# Side-chain chemistry at the interface of a minibinder and a DUF7344 domain

The site considered here, on a DUF7344 domain-containing protein from Halobacteria, poses a problem of mixed chemistry. Acidic side chains and a lysine lie among small hydrophobic residues and exposed loop backbone, so a binder must cover nonpolar surface while accommodating the charges beside it.

Target sequence: MTTETSNAESRTGTDSLPANTIFELLLDDQRRDALQYLSGKVGAVALEDLVAQVALRDGEASGTRVDAITAGFRHNHLPKLIDAAVVRYDTDAGTVERRPEAAALDPFLQLARRYEP

Starting sequence of the 92-residue minibinder: MRKVLRVSFEEALERVKEAIREFYERREKDERLPARSVSIYIAKDGDDFYLQIDAPLSPYDDLEFKLTAEELEEIAERVENKPLVRVYRFRN

Backbone model:
């Protein structure tokens, strides 16, 4: 019975986030879309560019839908991401930046893409 | 997926202008674009400087150039006054 050897140290540089935090952040598909977008960026991005990418993923680009997604980020998603210390938000510039701690999410984001509809 | 292009200054400038022109053309033809502008990001990562274009031409692919800081700033200066173009300069 050798079942214990496969769990050794396959986790990489990502043990700074609790698993429950990771799963809570990744429950929402708009948060996942935003985190995937940010993972491809160097530095900060404008919130409106992040929202535009989420809206493109949705397949609906109406101004009303974009406004609703923006409000959801301002009032719900950004606070959760900031509280988990995976992004920072600059209120003067209106920009979001992925923190280094967000690297813990990358393996889960890559896996989640395989199960996207 | 991140595509970093290592091209001459002249080629990078031309590609930036093409991206802007395509955004204008698609905006006139396709009312369903969620973005209102082309965003150009000049970012530093260690000793390297990058220009990233966020034009909503594809939800998953962006154009990205690695040039000198002076070259990237020159590109930014040539396009920042164009309609619907926004330049973001990040210093760290």
């Amino acid at each position: 019975m050798t079942t214990e050897t496969s769990n050794a140290e396959s986790r990489t540089g990502t043990d700074s986030l609790p698993a429950n935090t990771i799963f809570e952040l990744l429950l929402d598909d708009q948060r996942r879309d935003a985190l995937q977008y940010l993972s491809g960026k160097v530095g900060a991005v404008a919130l409106e560019d992040l929202v535009a990418q989420v809206a493109l993923r949705d397949g609906e680009a109406s101004g009303t839908r974009v406004d609703a997604i923006t409000a959801g980020f301002r009032h719900n998603h950004l606070p959760k991401l900031i509280d988990a210390a995976v992004v920072r938000y600059d209120t003067d510039a209106g920009t979001v930046e992925r923190r280094p701690e967000a690297a813990a999410l990358d393996p889960f984001l890559q896996l989640a893409r395989r199960y996207e509809p | 997926m991140r595509k970093v292009l290592r091209v001459s200054f002249e080629e990078a400038l031309e590609r930036v202008k093409e991206a802007i022109r395509e955004f204008y053309e698609r905006r006139e033809k396709d009312e369903r674009l969620p973005a209102r502008s082309v965003s150009i990001y000049i970012a530093k990562d260690g000793d390297d400087f990058y220009l990233q274009i966020d034009a909503p031409l594809s939800p998953y692919d962006d154009l990205e150039f690695k040039l000198t800081a002076e070259e990237l700033e020159e590109i930014a200066e040539r396009v920042e006054n164009k309609p619907l173009v926004r330049v973001y300069r990040f210093r760290n």

All structures and effects on binding described here come from computation, and none has been measured. Every mutation is in the binder, and each variant is compared with the template, the best design up to that point.

## The binder's loops and outer contacts

The first variant combines P34L, Y88S and F90L. The binder's loop residue Pro34 rests against target Ala52, Leu56 and Ala61, its strand residue Tyr88 lies on target Ala46, and Phe90 has no stable partner. The result is a large predicted loss, with no reliably placed complex. Two packing contacts are altered at once, so neither can be blamed alone.

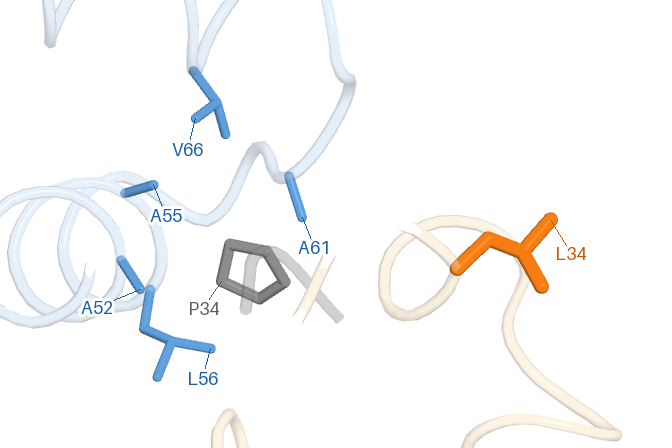
P34L near target Ala52, Leu56 and Ala61, overlaid on the template's pose, with the old side chain gray, the new one orange and target residues blue. Each close-up shows one of several predicted models, with close polar atoms joined by dashes; a bond that most other predictions lack is treated as absent in the text.

R21E and R27L replace helix residues without regular target contacts, while Q52A shortens a strand residue lying against target Lys41. The modelled interaction gets weaker. None of the new residues engages the target, making the lost glutamine packing a plausible cause, although the helix mutations also change the binder's charge.

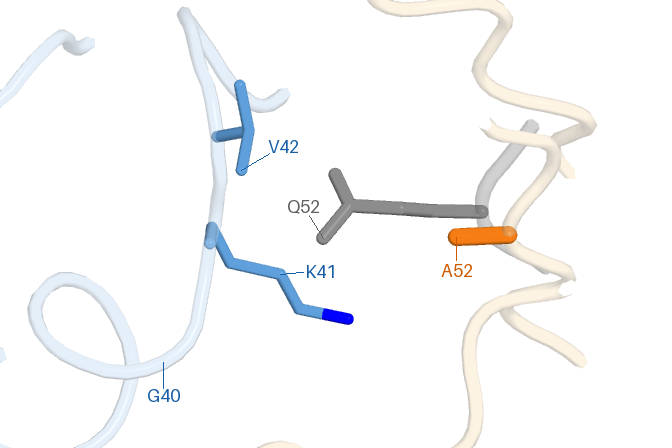
Q52A beside target Gly40, Lys41 and Val42.

R78K exchanges a helix arginine that has no lasting contact with the target. Predicted binding is essentially unchanged, and the template stays. The lysine likewise finds no partner, and contacts appearing elsewhere with target Gly40 and Val42 bring no evident benefit.

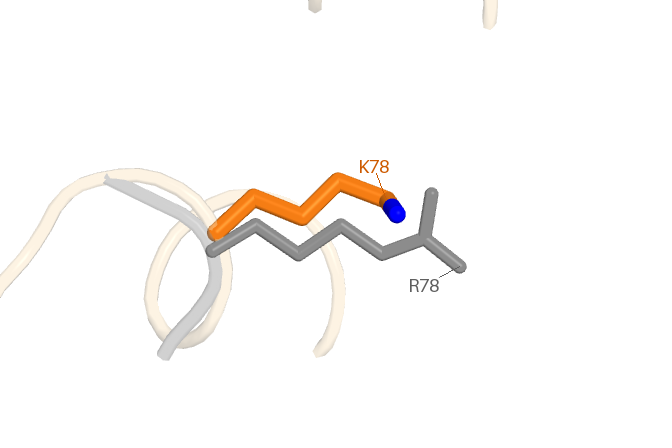
R78K, with no target residue close enough to be drawn.

S39W, P56E and D62N come together. In the binder, strand residue Ser39 hydrogen-bonds to target Asp49, loop residue Pro56 grazes target Leu56, and Asp62 forms a salt bridge with target Lys41. The modelled interaction is much weaker, and its geometry uncertain. Tryptophan may crowd the serine's site, while asparagine gives up the charge pairing.

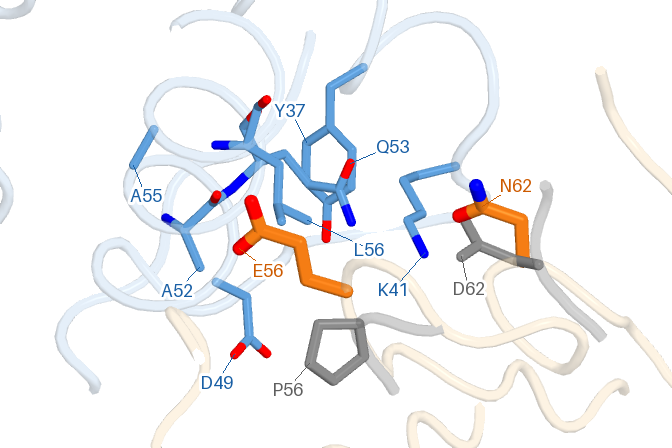
P56E and D62N overlaid on the template's pose, near target Tyr37, Lys41, Asp49 and Leu56.

The next variant carries L33V, R86I and F90V. The binder's Leu33 only brushes target Ala61 and Phe90 has no settled contact, but Arg86, on a strand, pairs with target Glu48. A large predicted loss follows, again without a dependable pose. Removal of that salt bridge is a likely contributor, though it is not tested alone.

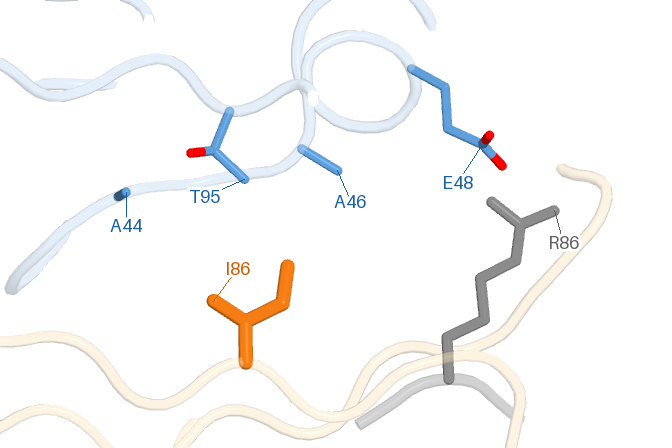
R86I overlaid on the template's pose, near target Ala46 and Glu48.

## The binder's sheet and the target's charges

R32E reverses the charge of a loop residue that skims target Ala61. It comes with D54I, replacing a strand aspartate that hydrogen-bonds to target Tyr37 but sits close to target Asp49. The modelled interaction gets stronger, and this variant becomes the template. Binder Glu32 now contacts target Ser62, and Ile54 packs against target Asp49. Relief of repulsion between the aspartates may outweigh the lost hydrogen bond, although either mutation could contribute.

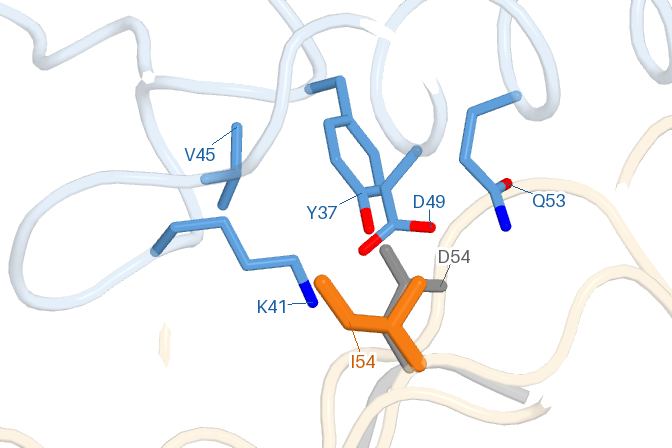
D54I among target Tyr37, Lys41, Val45 and Asp49.

Y60V and R91P alter loop residues with no consistent partner in this template, and E64Q neutralizes a strand glutamate at the edge of target Gly40, Lys41 and Val42. Together they give a predicted gain and are carried forward. Only Gln64 acquires a contact, a hydrogen bond to the backbone of target Gly40. Its amide can donate to a carbonyl, as a carboxylate cannot, which may explain part of the gain.

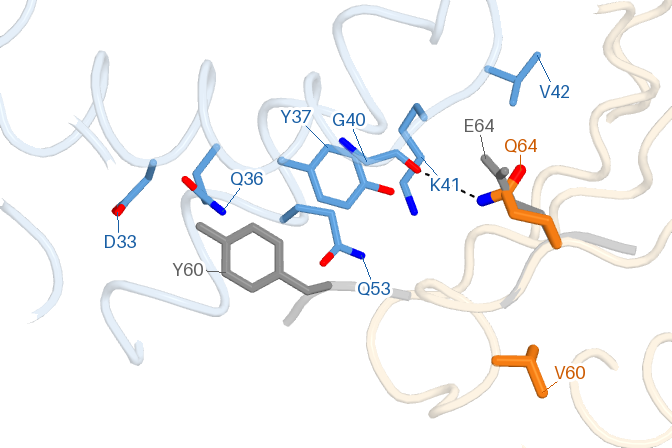
E64Q and Y60V, with target Tyr37, Gly40, Lys41 and Val42.

S39D, A55K and Y88M change the binder's serine bonded to target Asp49, a loop alanine just reaching target Gln53, and the tyrosine on target Ala46. Predicted binding falls sharply. Binder Asp39 now sits near target Glu48 and Asp49, Met88 loses the packing, and Lys55 remains marginal. Placing an acid beside two others is probably costly, and the missing ring may add to the loss.

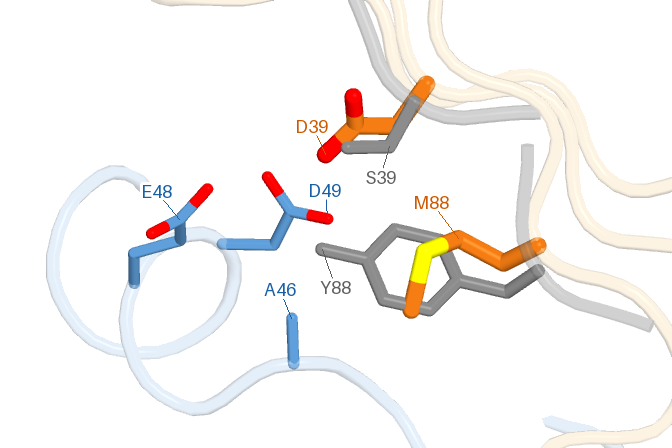
S39D and Y88M near target Ala46, Glu48 and Asp49.

R2E replaces a loop arginine lying against target Gly40 and Val42, while Q64W replaces the glutamine bonded to target Gly40. This is a predicted loss. Binder Glu2 disengages, and Trp64 packs against target Lys41 and Val42 without the hydrogen bond. Binder Gln52 also loses its hold on target Val42, suggesting that the bulky ring disturbs its neighbours.

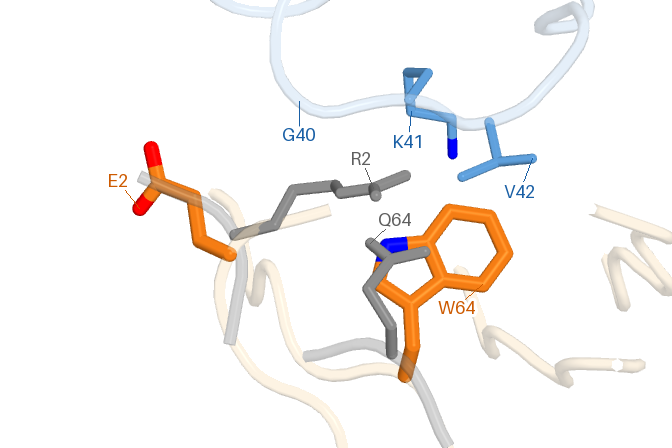
R2E and Q64W beside target Gly40, Lys41 and Val42.

## The loops bordering the sheet

L57G removes a loop side chain that scarcely meets target Leu56. The modelled interaction strengthens, making this the new template. The glycine itself remains peripheral, but binder Asp61 gains a hydrogen bond and packing with target Tyr37, and a salt bridge with target Lys41. Glycine's backbone freedom probably lets the loop bring this aspartate into place.

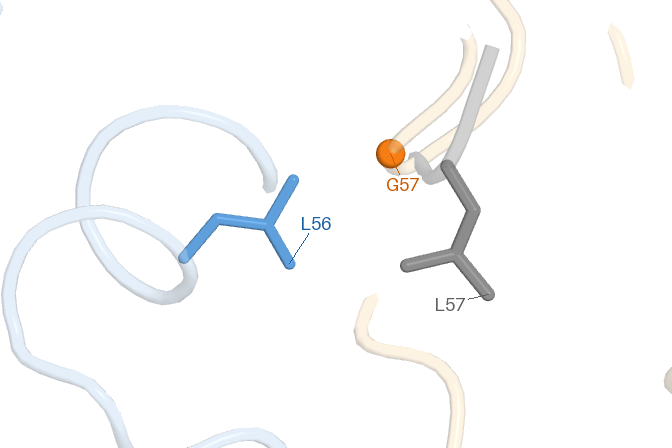
L57G near target Leu56.

S58I, in the same loop, accompanies L72I in a helix; neither original residue holds a contact with the target. The variant shows a large predicted loss. Neither isoleucine engages the target, and binder Asp61 loses its contacts with target Tyr37. A branched side chain next to the glycine may reshape the loop, though the helix mutation cannot be excluded.

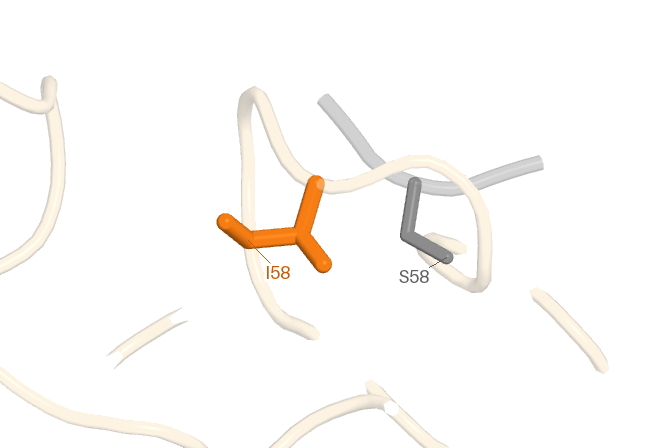
S58I, with no target residue within drawing range.

F90L, now alone, replaces a loop phenylalanine lacking a stable partner. The modelled interaction holds level, and the template is retained. Binder Leu90 packs against target Gly43 and Ala44, but Pro91 loses the packing and backbone hydrogen bond it makes with target Ala44 in this template. The changes appear to cancel.

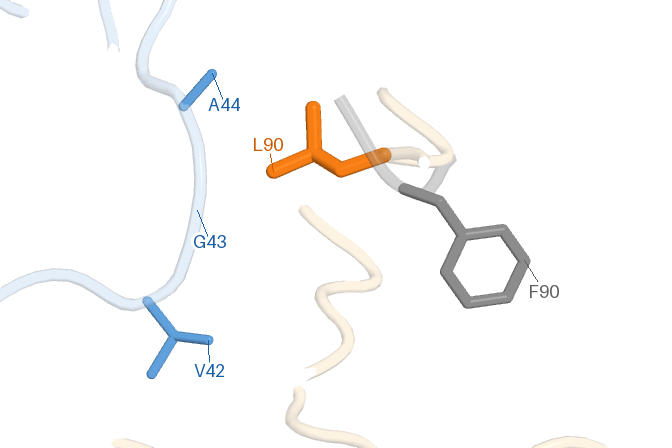
F90L beside target Val42, Gly43 and Ala44.

## The target's nonpolar patches and neighbouring polar groups

P34N replaces the proline on target Ala52, Leu56 and Ala61, and Y88F removes the hydroxyl from the tyrosine on target Ala46. The predicted loss is large. Binder Phe88 keeps its contact and adds target Thr95, whereas Asn34 leaves the hydrophobic patch, pointing to the proline's replacement as the likelier cause.

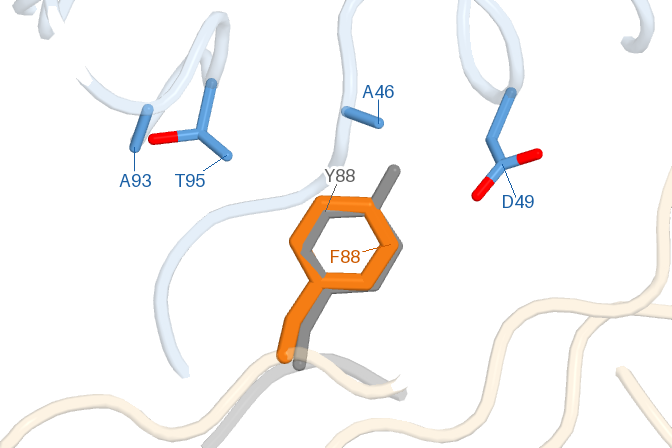
Y88F near target Ala46, Asp49 and Thr95.

R2P and D45K affect binder residues that only graze the target, Arg2 at Gly40 and Val42 and the strand residue Asp45 at Val42. No appreciable change in binding is predicted, and neither is kept. Binder Pro2 packs against target Gly40 and Lys45 against target Val42, but these peripheral contacts seem to add little.

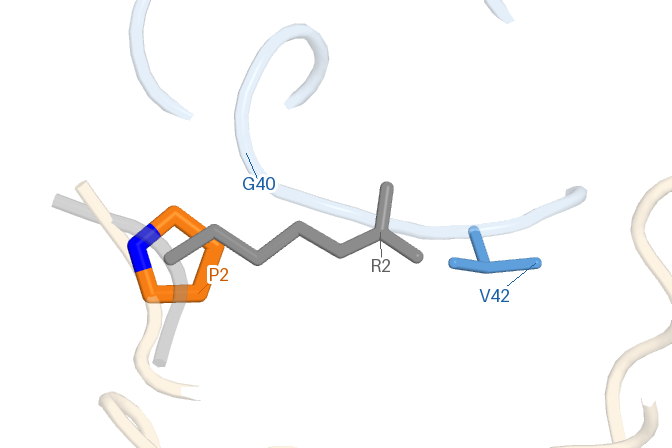
R2P beside target Gly40 and Val42.

E32L, Y41M and I54E are introduced together. Binder Glu32 contacts target Ala61 and Ser62, and Ile54 lies against target Asp49. The binder's strand residue Tyr41 packs on target Val45 and hydrogen-bonds to target Asp49 and the Ala46 backbone. The modelled interaction weakens greatly, leaving no trustworthy pose. Methionine cannot reproduce the tyrosine's hydrogen bonds, and glutamate would return negative charge beside target Asp49; either could be responsible.

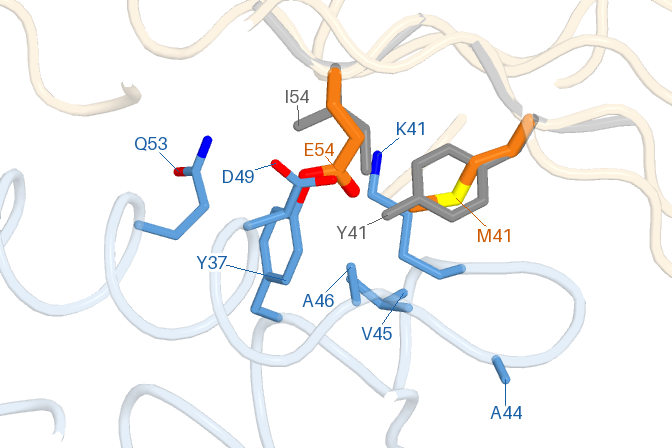
Y41M and I54E overlaid on the template's pose, near target Val45, Ala46 and Asp49.

P34G alone removes the ring resting on target Ala52, Leu56 and Ala61. Predicted binding drops steeply, and the glycine makes no sustained contact. Since variants with leucine and asparagine here also fare poorly, proline probably supplies both a compact nonpolar surface and the backbone rigidity that positions it.

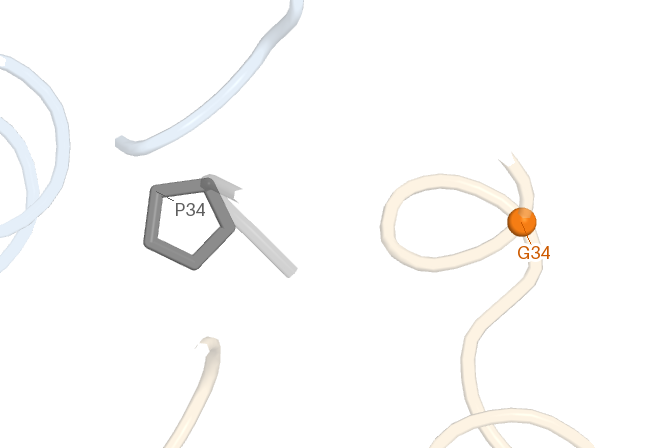
P34G, with the template binder overlaid on the new pose and no target residue close enough to be drawn.

D61P replaces the loop aspartate bonded to target Tyr37, Lys41 and Gln53, while P91R reverts the proline on target Ala44. The modelled interaction becomes far weaker. Binder Pro61 makes no regular contact, and Arg91 merely brushes target Glu97. Binder Asp62 takes up bonds to target Tyr37 and Lys41, apparently too little to offset the losses in both loops.

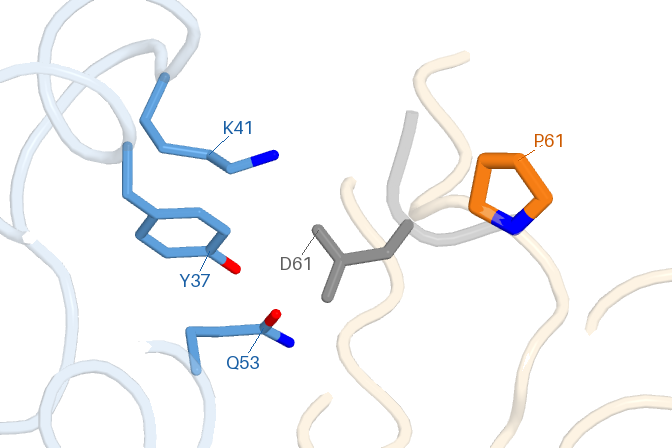
D61P near target Tyr37, Lys41 and Gln53.

## What the site asks of a binder

The best design is the L57G template, which also carries R32E, D54I, Y60V, E64Q and R91P. Its interface is modelled with confidence, and its predicted binding is far stronger than that of the starting design.

Final sequence: MRKVLRVSFEEALERVKEAIREFYERREKDEELPARSVSIYIAKDGDDFYLQIIAPGSPVDDLQFKLTAEELEEIAERVENKPLVRVYRFPN

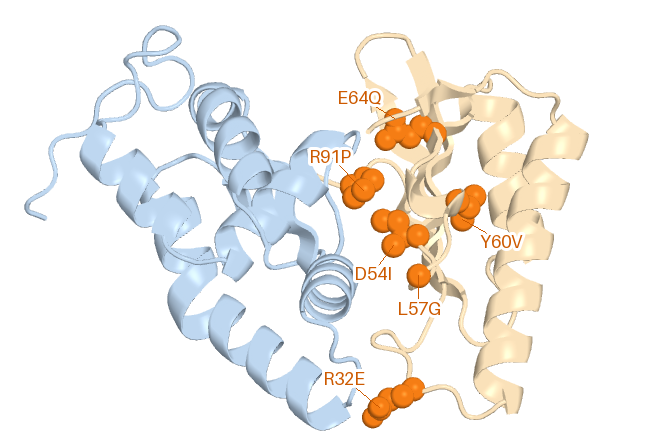
The final complex, with the target pale blue, the binder pale orange and side chains differing from the start as orange spheres.

The predictions favor proline at binder position 34, against target Ala52, Leu56 and Ala61, and glycine at 57, which appears to let binder Asp61 reach target Tyr37 and Lys41. These are the preferences supported by single mutations.

The combined variants suggest the rest. Around target Asp49, the predictions favor neutral hydrogen-bond donors at binder positions 39 and 41, serine and tyrosine, with nonpolar isoleucine at 54. Binder Arg86 complements target Glu48, and an aromatic ring at 88 covers target Ala46. The target's stretch from Gly40 to Ala44 suits backbone hydrogen bonds from the binder's Gln52, Gln64 and Pro91.

The changes to avoid, on this computed evidence, are acids facing target Glu48 and Asp49, bulky replacements for binder Ser39, Ser58 or Gln64, and loss of binder Pro34 or Asp61.